A minibinder against a bacterial mechanosensitive channel family protein, one substitution step at a time

Target, a mechanosensitive ion channel family protein from bacteria (possibly one domain of it): MGDFIIAGDTMGVVERLGIKSTRISSLSGEQIILSNKDLTDSRVRNFKRMGRRRVLFRLGVTYQTSLERLREIPGLIREIVGEIEDAAFDRAHFSSYGDFSLVIEVVYYVIGNDYAKYMDTQQRINFRIHEEFGRRGIEFAYPTQTLFLQKTPE
Starting binder, a 73-residue minibinder: GLSLKEVSRELLIVAVAAAREVIREEGIEAQVALQAERNPETGDQRIRAIIIDEGRPIAELIVEKDGYIYYPV

Folding the sequences together gives this model.
């Protein structure tokens, strides 16, 4: 009995059985039947409000961004996310050197499972980042090329 | 490991309900697979609810007794 086989009784697929019940069929063939009434119970509704959506996004700033300004960005993002009651900051880091950008990686959580609330939250964060970068002279990165032009003598 | 029959029935119920709610909020059609496991730090039961679109896992929830975290990818 090797450990490279996933035990079939630990995993199952969820199926709807008509309007009254839901079936979980394990990979080993066992079945668990749940009533759809239980799935819509008010206690389950309250549990759903205890969910969080993990959000990861990245920002790029120009290579001309000074080290001083670059060091300020993670703390600035922490403060911006902290302004939002239903957002919980996790981390922000200068994470890598990109092709044309210094890359900042941000992780935060949105409390609840409302998709529109997530989008509104991210939009508020984006507007605040835009405002604060403008105030500090920090430029968002864009694709760049270096051209070397040689003038032909006449 | 922890089998699906061994995990608490209430945890199964909330995992199915939360996964379906997330699918509805995302506006997608997807299947749900559940994997029973134990939190390696606490030993508590938890369910990994895997959201599958056209045979591909696209997202998941980690569901525990006191809430869940949705990883949208």
């Amino acid at each position: 009995m090797g450990d490279f086989i996933i035990a079939g009784d630990t995993m199952g697929v969820v199926e709807r059985l008509g309007i009254k019940s839901t079936r979980i069929s394990s990979l080993s063939g066992e079945q668990i039947i749940l009533s759809n009434k239980d799935l819509t119970d008010s206690r389950v509704r309250n549990f759903k409000r205890m969910g969080r959506r993990r959000v990861l996004f990245r920002l790029g700033v120009t290579y001309q961004t000074s080290l001083e300004r670059l060091r300020e960005i993670p703390g600035l993002i922490r403060e911006i996310v902290g302004e939002i009651e239903d957002a919980a900051f996790d981390r922000a880091h200068f994470s890598s050197y990109g092709d044309f950008s210094l890359v900042i990686e941000v992780v935060y959580y949105v409390i609840g499972n409302d998709y529109a609330k997530y989008m509104d939250t991210q939009q508020r964060i984006n507007f605040r980042i835009h405002e604060e970068f403008g105030r500090r002279g920090i430029e968002f990165a864009y694709p760049t090329q270096t051209l070397f032009l040689q003038k032909t003598p006449e | 490991g922890l089998s699906l029959k061994e995990v608490s029935r209430e945890l199964l119920i909330v995992a199915v309900a939360a996964a379906r709610e997330v699918i509805r909020e995302e506006g997608i059609e997807a299947q749900v697979a559940l994997q029973a496991e134990r939190n390696p730090e606490t030993g508590d039961q938890r369910i990994r609810a895997i959201i599958i679109d056209e045979g591909r896992p696209i997202a998941e929830l980690i569901v525990e007794k006191d809430g869940y975290i949705y990883y949208p990818v």

The site on the target is a mixed one. Strands offer a greasy patch built from M11, V14, I24, I32 and L34. Beside it, helix residues F47 and K48 and the arginine run R52 to R54 give an aromatic and strongly basic edge, with N113, D114 and Y115 close by. D9 and D38 add some acid. The binder covers this with its N-terminal loop (S3 to K5), its first helix (R9 to E26), its first strand (V32 to A36) and its last strand (Y68 to Y71).

Structures and outcomes here are all computed estimates, whether a change reads as a gain, a loss or neither; nothing has been measured. Each step is compared with the template, meaning the best design so far, which at first is the starting binder.

The first step is E25L. E25 sits late in the binder's helix, where its side chain H-bonds to the backbone of the target's Y115, though it also lies near D114, another acid. The binder with E25L is predicted to underperform the template, so the template is unchanged. L25 rests against N113 instead, and the H-bond to Y115 is gone. A likely reason is that leucine can't replace that polar contact, even though it removes the clash of like charges.

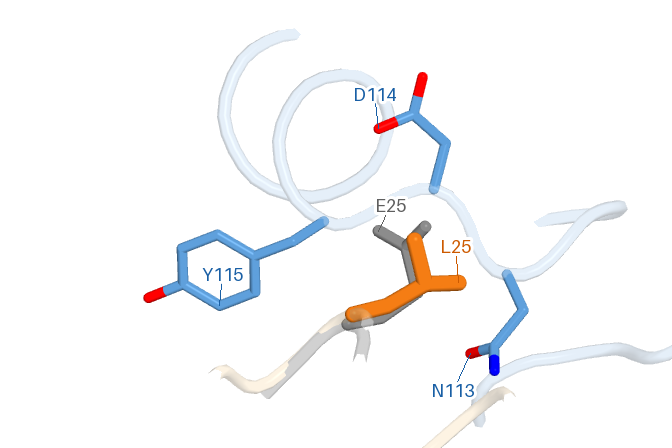
E25L in close-up, with the old side chain in gray, the new one in orange and the target's N113, D114 and Y115 in blue. The close-ups each come from a single predicted structure, whose polar contacts are dashed; a bond that most other predictions lack is treated as absent in the text.

Next comes L4W + P72M, at opposite ends of the binder. L4, in the N-terminal loop, nestles against T10, M11 and S26 and pairs backbone to backbone with D9. P72, near the C-terminus, sits against R53. Against the template, L4W + P72M likely loses on binding, and by a wide margin, so neither is kept. The model gives no reliable placement for either new residue. Tryptophan is much bulkier than leucine and may not fit the loop's spot, but the pair can't be separated.

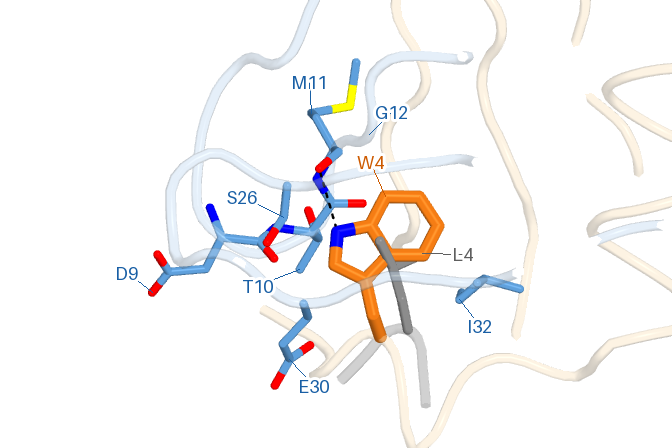
L4W in close-up, with the target's D9, T10, M11, G12, S26, E30 and I32.

E21D shortens an acid in the middle of the helix by one carbon. E21 lies along the target's K48 and forms a salt bridge with it. Our model estimates that E21D improves binding, and the substitution is carried forward into the template. D21 keeps the salt bridge and adds an H-bond to N113, while the binder's R20 loses its packing on T22 and R24 now lies near K48, a like charge. The extra polar contact at N113 is the probable source of the gain.

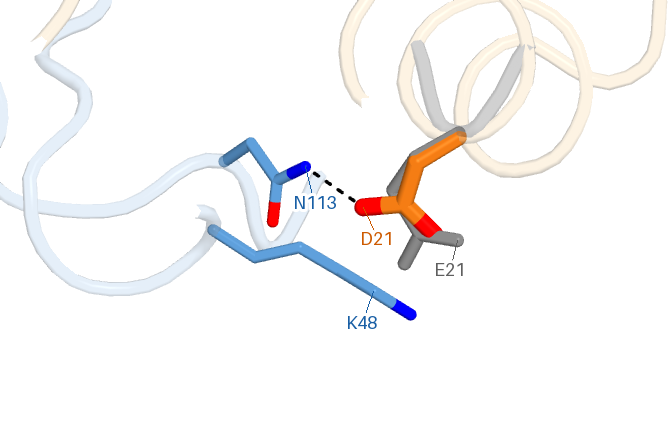
E21D in close-up, with the target's K48 and N113.

R9K swaps one basic residue for another near the start of the helix. R9 packs on the target's L34, and its side chain H-bonds to the backbone of I33. The binder with R9K is predicted to underperform the template badly, and R9 stays. K9 still packs on L34 but no longer makes the H-bond. Since the positive charge is unchanged, the lost H-bond is the likeliest cause.

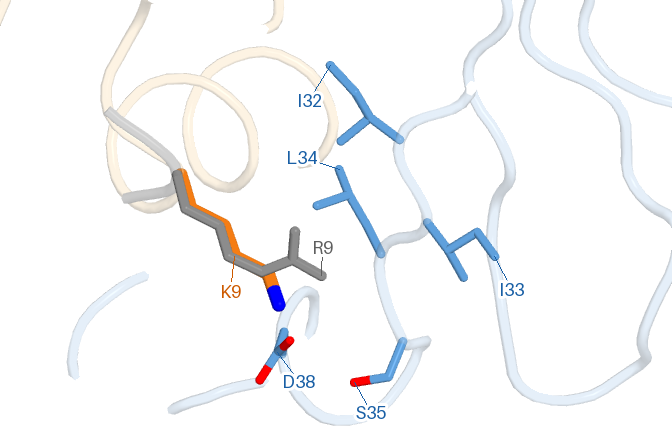
R9K in close-up, with the target's I32, I33, L34, S35 and D38.

Q35L + Y70P touches two strands. Q35, on the first strand, H-bonds to T10 and packs on M11. Y70, on the last strand, pairs backbone to backbone with R52 and R54 and lays its ring on R53. Against the template, Q35L + Y70P likely loses on binding by a large margin, and both are dropped. Neither new residue is placed with any confidence. Proline lacks the backbone N-H that strand pairing uses, so Y70P may be the more disruptive half, though this step can't show it.

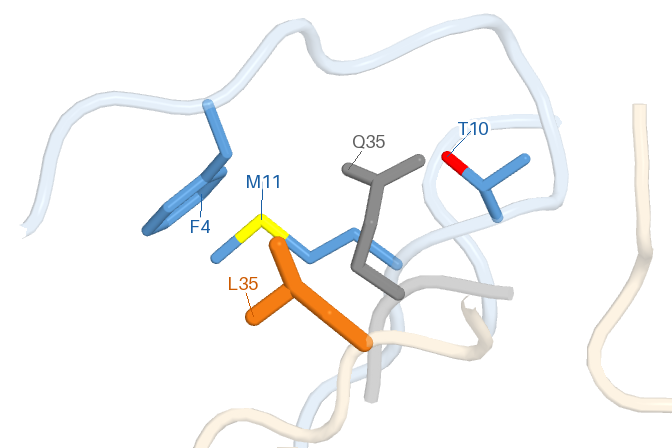
Q35L in close-up, with the target's F4, T10 and M11.

V14N + I69S trades two greasy side chains for small polar ones. V14, on the helix, packs on the target's F47, and I69, on the last strand, packs on Y109. Our model estimates that V14N + I69S sharply weakens binding, so the template stands. No dependable position emerges for either residue. Both old residues face aromatic rings, and polar replacements probably give up that hydrophobic contact.

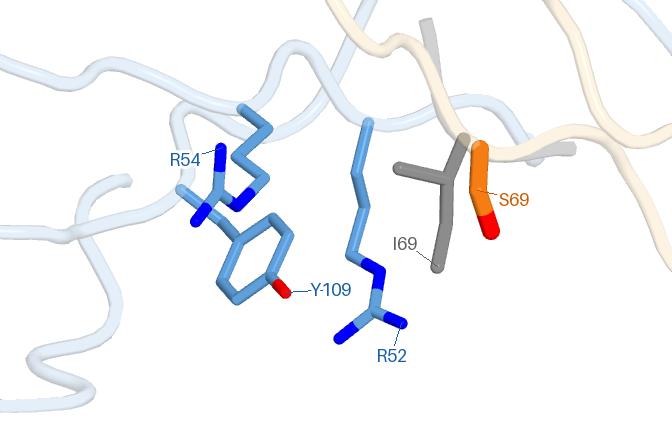
I69S in close-up, with the variant laid onto the earlier design's pose and the target's R52, R54 and Y109 drawn.

R24K + A36R follows. R24 is on the helix near K48, a like charge. A36, at the end of the first strand, pairs backbone to backbone with T10. The binder with R24K + A36R is predicted to fall far short of the template, and neither substitution is kept. K24 finds no stable partner on the target, and R36 only grazes D9 and M11 without the pairing to T10. R9 does gain a salt bridge with D38, but S3 and L4 lose their contacts with D9. A long arginine in place of the small alanine may be what disturbs this edge.

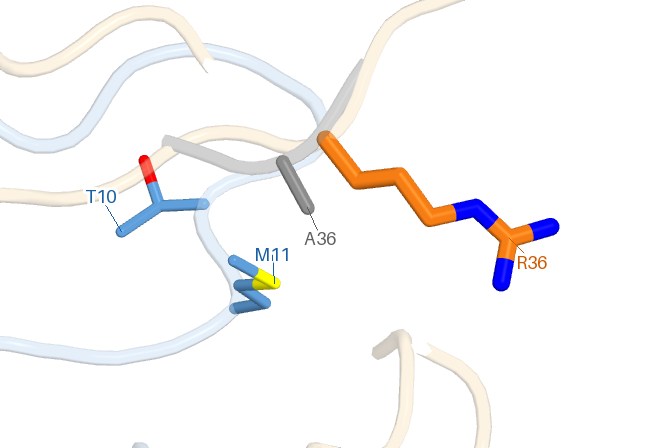
A36R in close-up, with the target's T10 and M11.

V14I is a gentler test of the helix position that packs on F47, adding a single carbon. Against the template, V14I likely loses on binding, though not drastically, and V14 remains. I14 still packs on F47 and no other contact changes, so the contacts don't explain the drop. Perhaps there is little room for extra bulk.

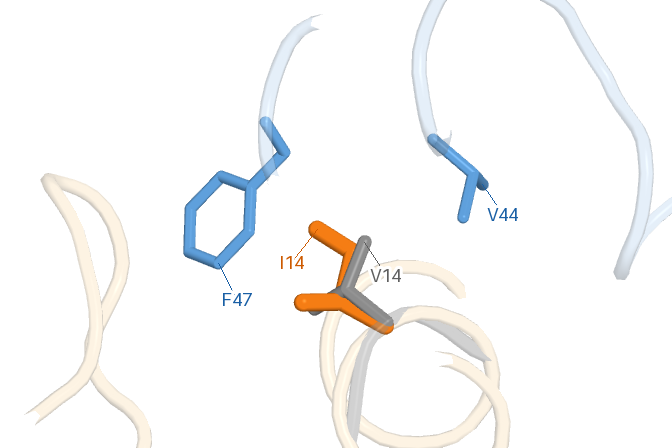
V14I in close-up, with the target's V44 and F47.

R9E + Y70E puts acids at two positions already seen. R9 is the residue that H-bonds to the backbone of I33 and packs on L34; Y70 packs on R53 and pairs with R52 and R54. Our model estimates that R9E + Y70E greatly diminishes binding, and the template is kept. E70 holds its strand pairing and gains a salt bridge with R53, yet E9 loses both of its old contacts and ends up near D38, another acid. That repulsion probably contributes, although the step doesn't isolate it.

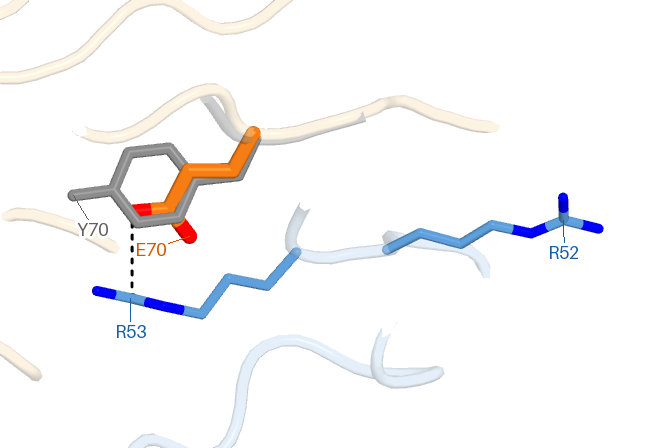
Y70E in close-up, with the target's R52 and R53.

E26D + V32T makes two small changes. E26, at the end of the helix, forms a salt bridge with R53 and packs on Y115. V32, at the start of the first strand, packs on the target's V14 and pairs with it backbone to backbone. The binder with E26D + V32T is predicted to outbind the template, and both substitutions are carried forward. D26 and T32 keep all those contacts, and R20 packs on T22 again. That regained contact is a modest clue at best, and the credit can't be divided between the two.

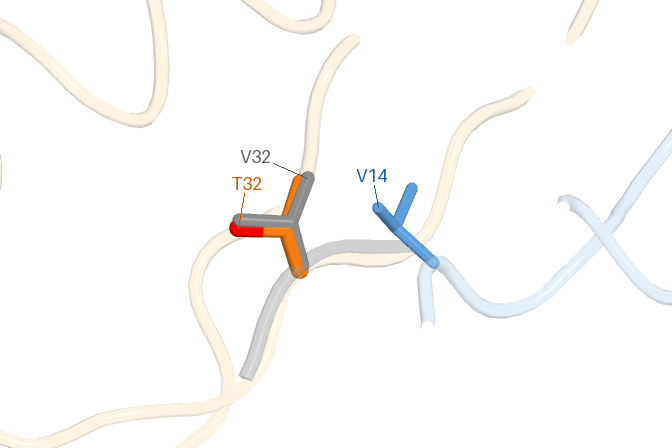
V32T in close-up, with the target's V14.

K65I changes a loop residue that scarcely reaches F47. Against the template, which now carries E21D, E26D and V32T, K65I likely loses on binding by a wide margin, so K65 stays. I65 scarcely reaches F47 either. Elsewhere V22 picks up N113 while R20 loses T22. Such small shifts don't account for so large a drop.

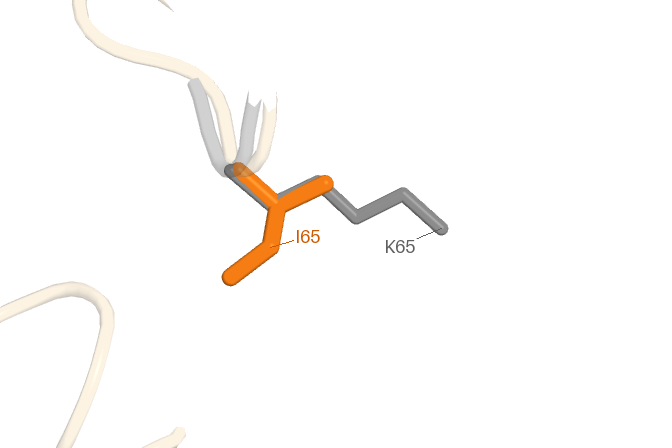
K65I in close-up, where no target residue is close enough to be drawn.

E64D + D66F flanks that same position. E64 just brushes F47, and D66 just brushes F47 and M50. Our model estimates that E64D + D66F severely reduces binding, and neither is adopted. Both new residues lack a lasting contact with the target. On the helix, R20 loses its packing on T22 and E25 its H-bond to the backbone of Y115. The loss of that polar contact may be part of the cost.

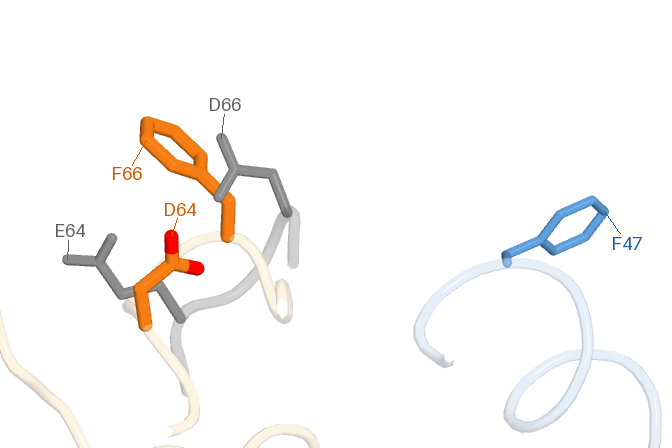
D66F and E64D in close-up, with the target's F47.

D21E + Y70E undoes the earlier change at position 21 and retries the acid at 70. D21 packs on K48 and H-bonds to N113, while Y70 packs on R53 and pairs with R52 and R54. The binder with D21E + Y70E is predicted to trail the template by a large margin, and the template holds. E21 has its salt bridge with K48 but not the H-bond to N113. E70 again bridges to R53 and keeps its pairing. Evidently a new salt bridge isn't enough to offset the rest, perhaps because the tyrosine ring is lost.

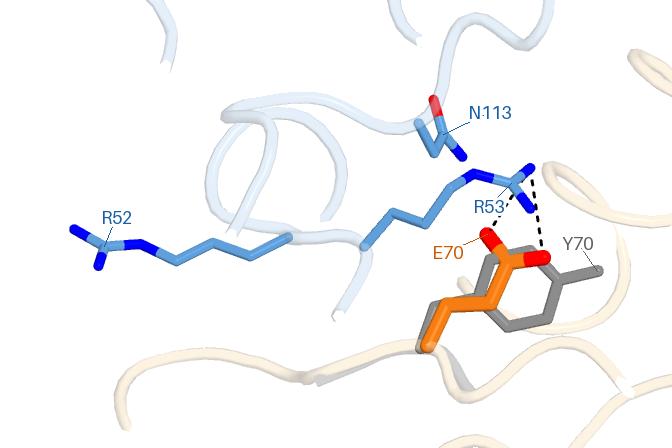
Y70E in close-up, with the target's R52, R53 and N113.

Y68E + Y70Q removes two aromatic rings from the last strand. Y68 packs on F47, K48 and G51 and pairs with R52 through its backbone; Y70 has the contacts described above. Against the template, Y68E + Y70Q likely loses on binding, and heavily, so both tyrosines stay. Neither replacement settles into a trustworthy position. Losing ring contact with F47 and R53 is a plausible reason.

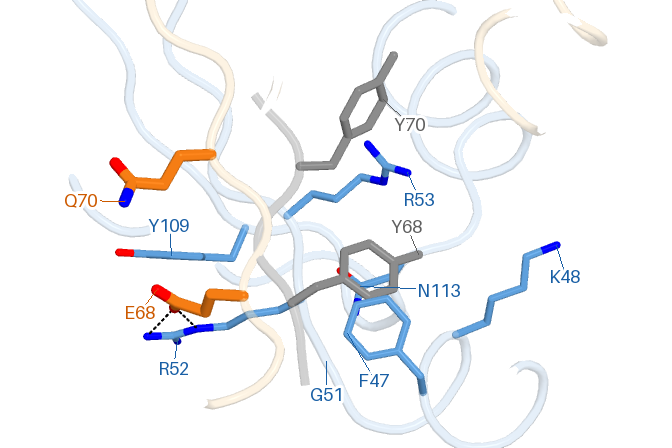
Y68E and Y70Q in close-up, with the target's F47, K48, G51, R52, R53, Y109 and N113.

D21A strips the acid from position 21, where D21 packs on K48 and H-bonds to N113. Our model estimates that D21A cuts binding steeply, and D21 is retained. A21 only skims N113, and V63 also loses its packing on F47. Alanine has neither the charge to suit K48 nor a polar group for N113, which likely explains much of the loss.

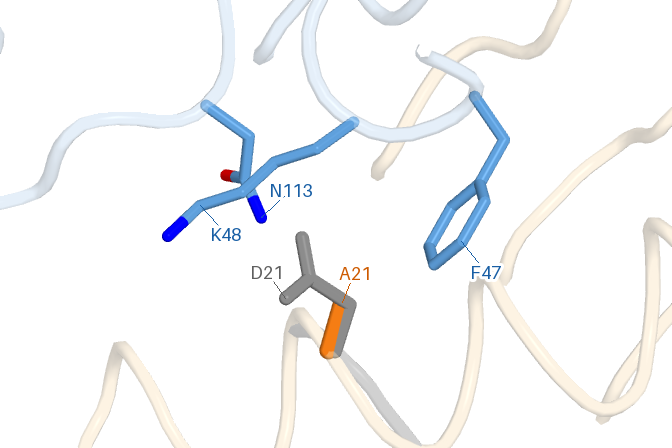
D21A in close-up, with the target's F47, K48 and N113.

R24Y + P72A pairs a helix change with one near the C-terminus. R24 lies near K48, and P72 packs on R53. The binder with R24Y + P72A is predicted to do much worse than the template, which is left as it was. Y24 and A72 both end up without a firm hold on the target, and E25 loses its H-bond to the backbone of Y115. Alanine is smaller than proline and probably covers R53 less well.

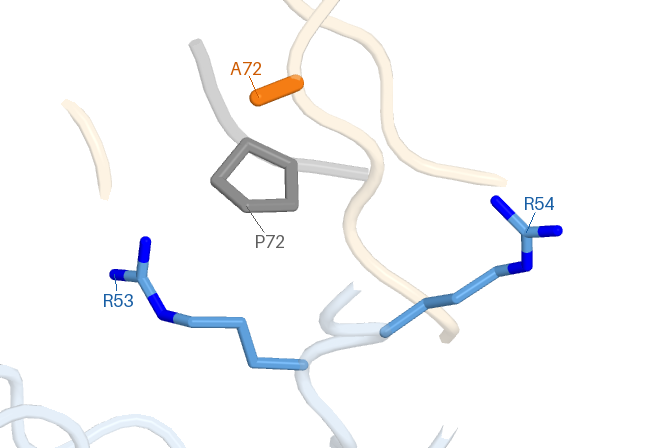
P72A in close-up, with the target's R53 and R54.

L34F + K65A combines a strand residue with the loop lysine. The binder's L34 packs on V14 and I24 and pairs backbone to backbone with G12, while K65 scarcely reaches F47. Against the template, L34F + K65A likely loses on binding by a wide margin, and neither is taken up. The model can't place either residue reliably. The larger phenylalanine may not suit the space leucine fills, but K65A could matter too.

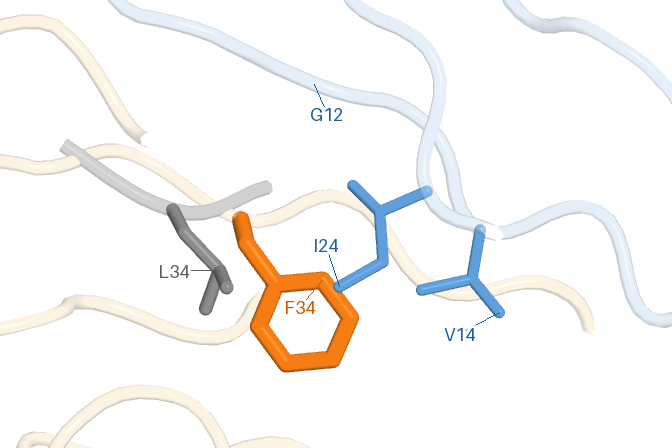
L34F in close-up, with the target's G12, V14 and I24.

The best design overall is therefore the starting binder with E21D, E26D and V32T, and it is predicted to bind better than the start: GLSLKEVSRELLIVAVAAARDVIREDGIEAQTALQAERNPETGDQRIRAIIIDEGRPIAELIVEKDGYIYYPV

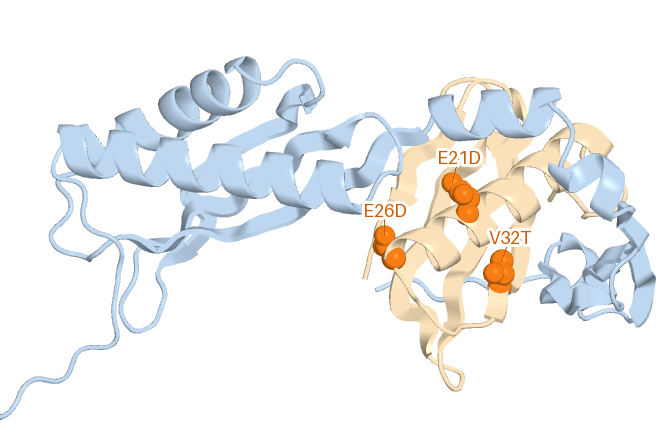
The whole final complex, with the target in pale blue, the binder in pale orange and the side chains that differ from the start as orange spheres.

So what does this target want? The predictions favor a short acid at position 21, touching both K48 and N113: aspartate beats glutamate, and alanine does badly. They favor arginine at 9, because lysine keeps the charge but loses the H-bond to the backbone of I33. An acid there also sits badly beside D38, though it was only tried with Y70E. Glutamate at 25 is preferred to leucine, and valine at 14 to isoleucine. K65 is worth leaving alone, even though its contacts don't say why.

Other lessons are looser because the changes came in pairs. Every step that replaces Y70 fares much worse, including two that gain a salt bridge with R53, so an aromatic there looks safest. Y68 probably deserves the same care. Greasy L4 and L34, polar Q35, small A36 and P72 are also best kept until each is tested alone. Aspartate at 26 and threonine at 32 are favored together, with their separate shares unknown. In general, avoid adding bulk or polarity where the binder meets the greasy patch and F47, and don't expect a new charge pair to make up for lost packing or H-bonds.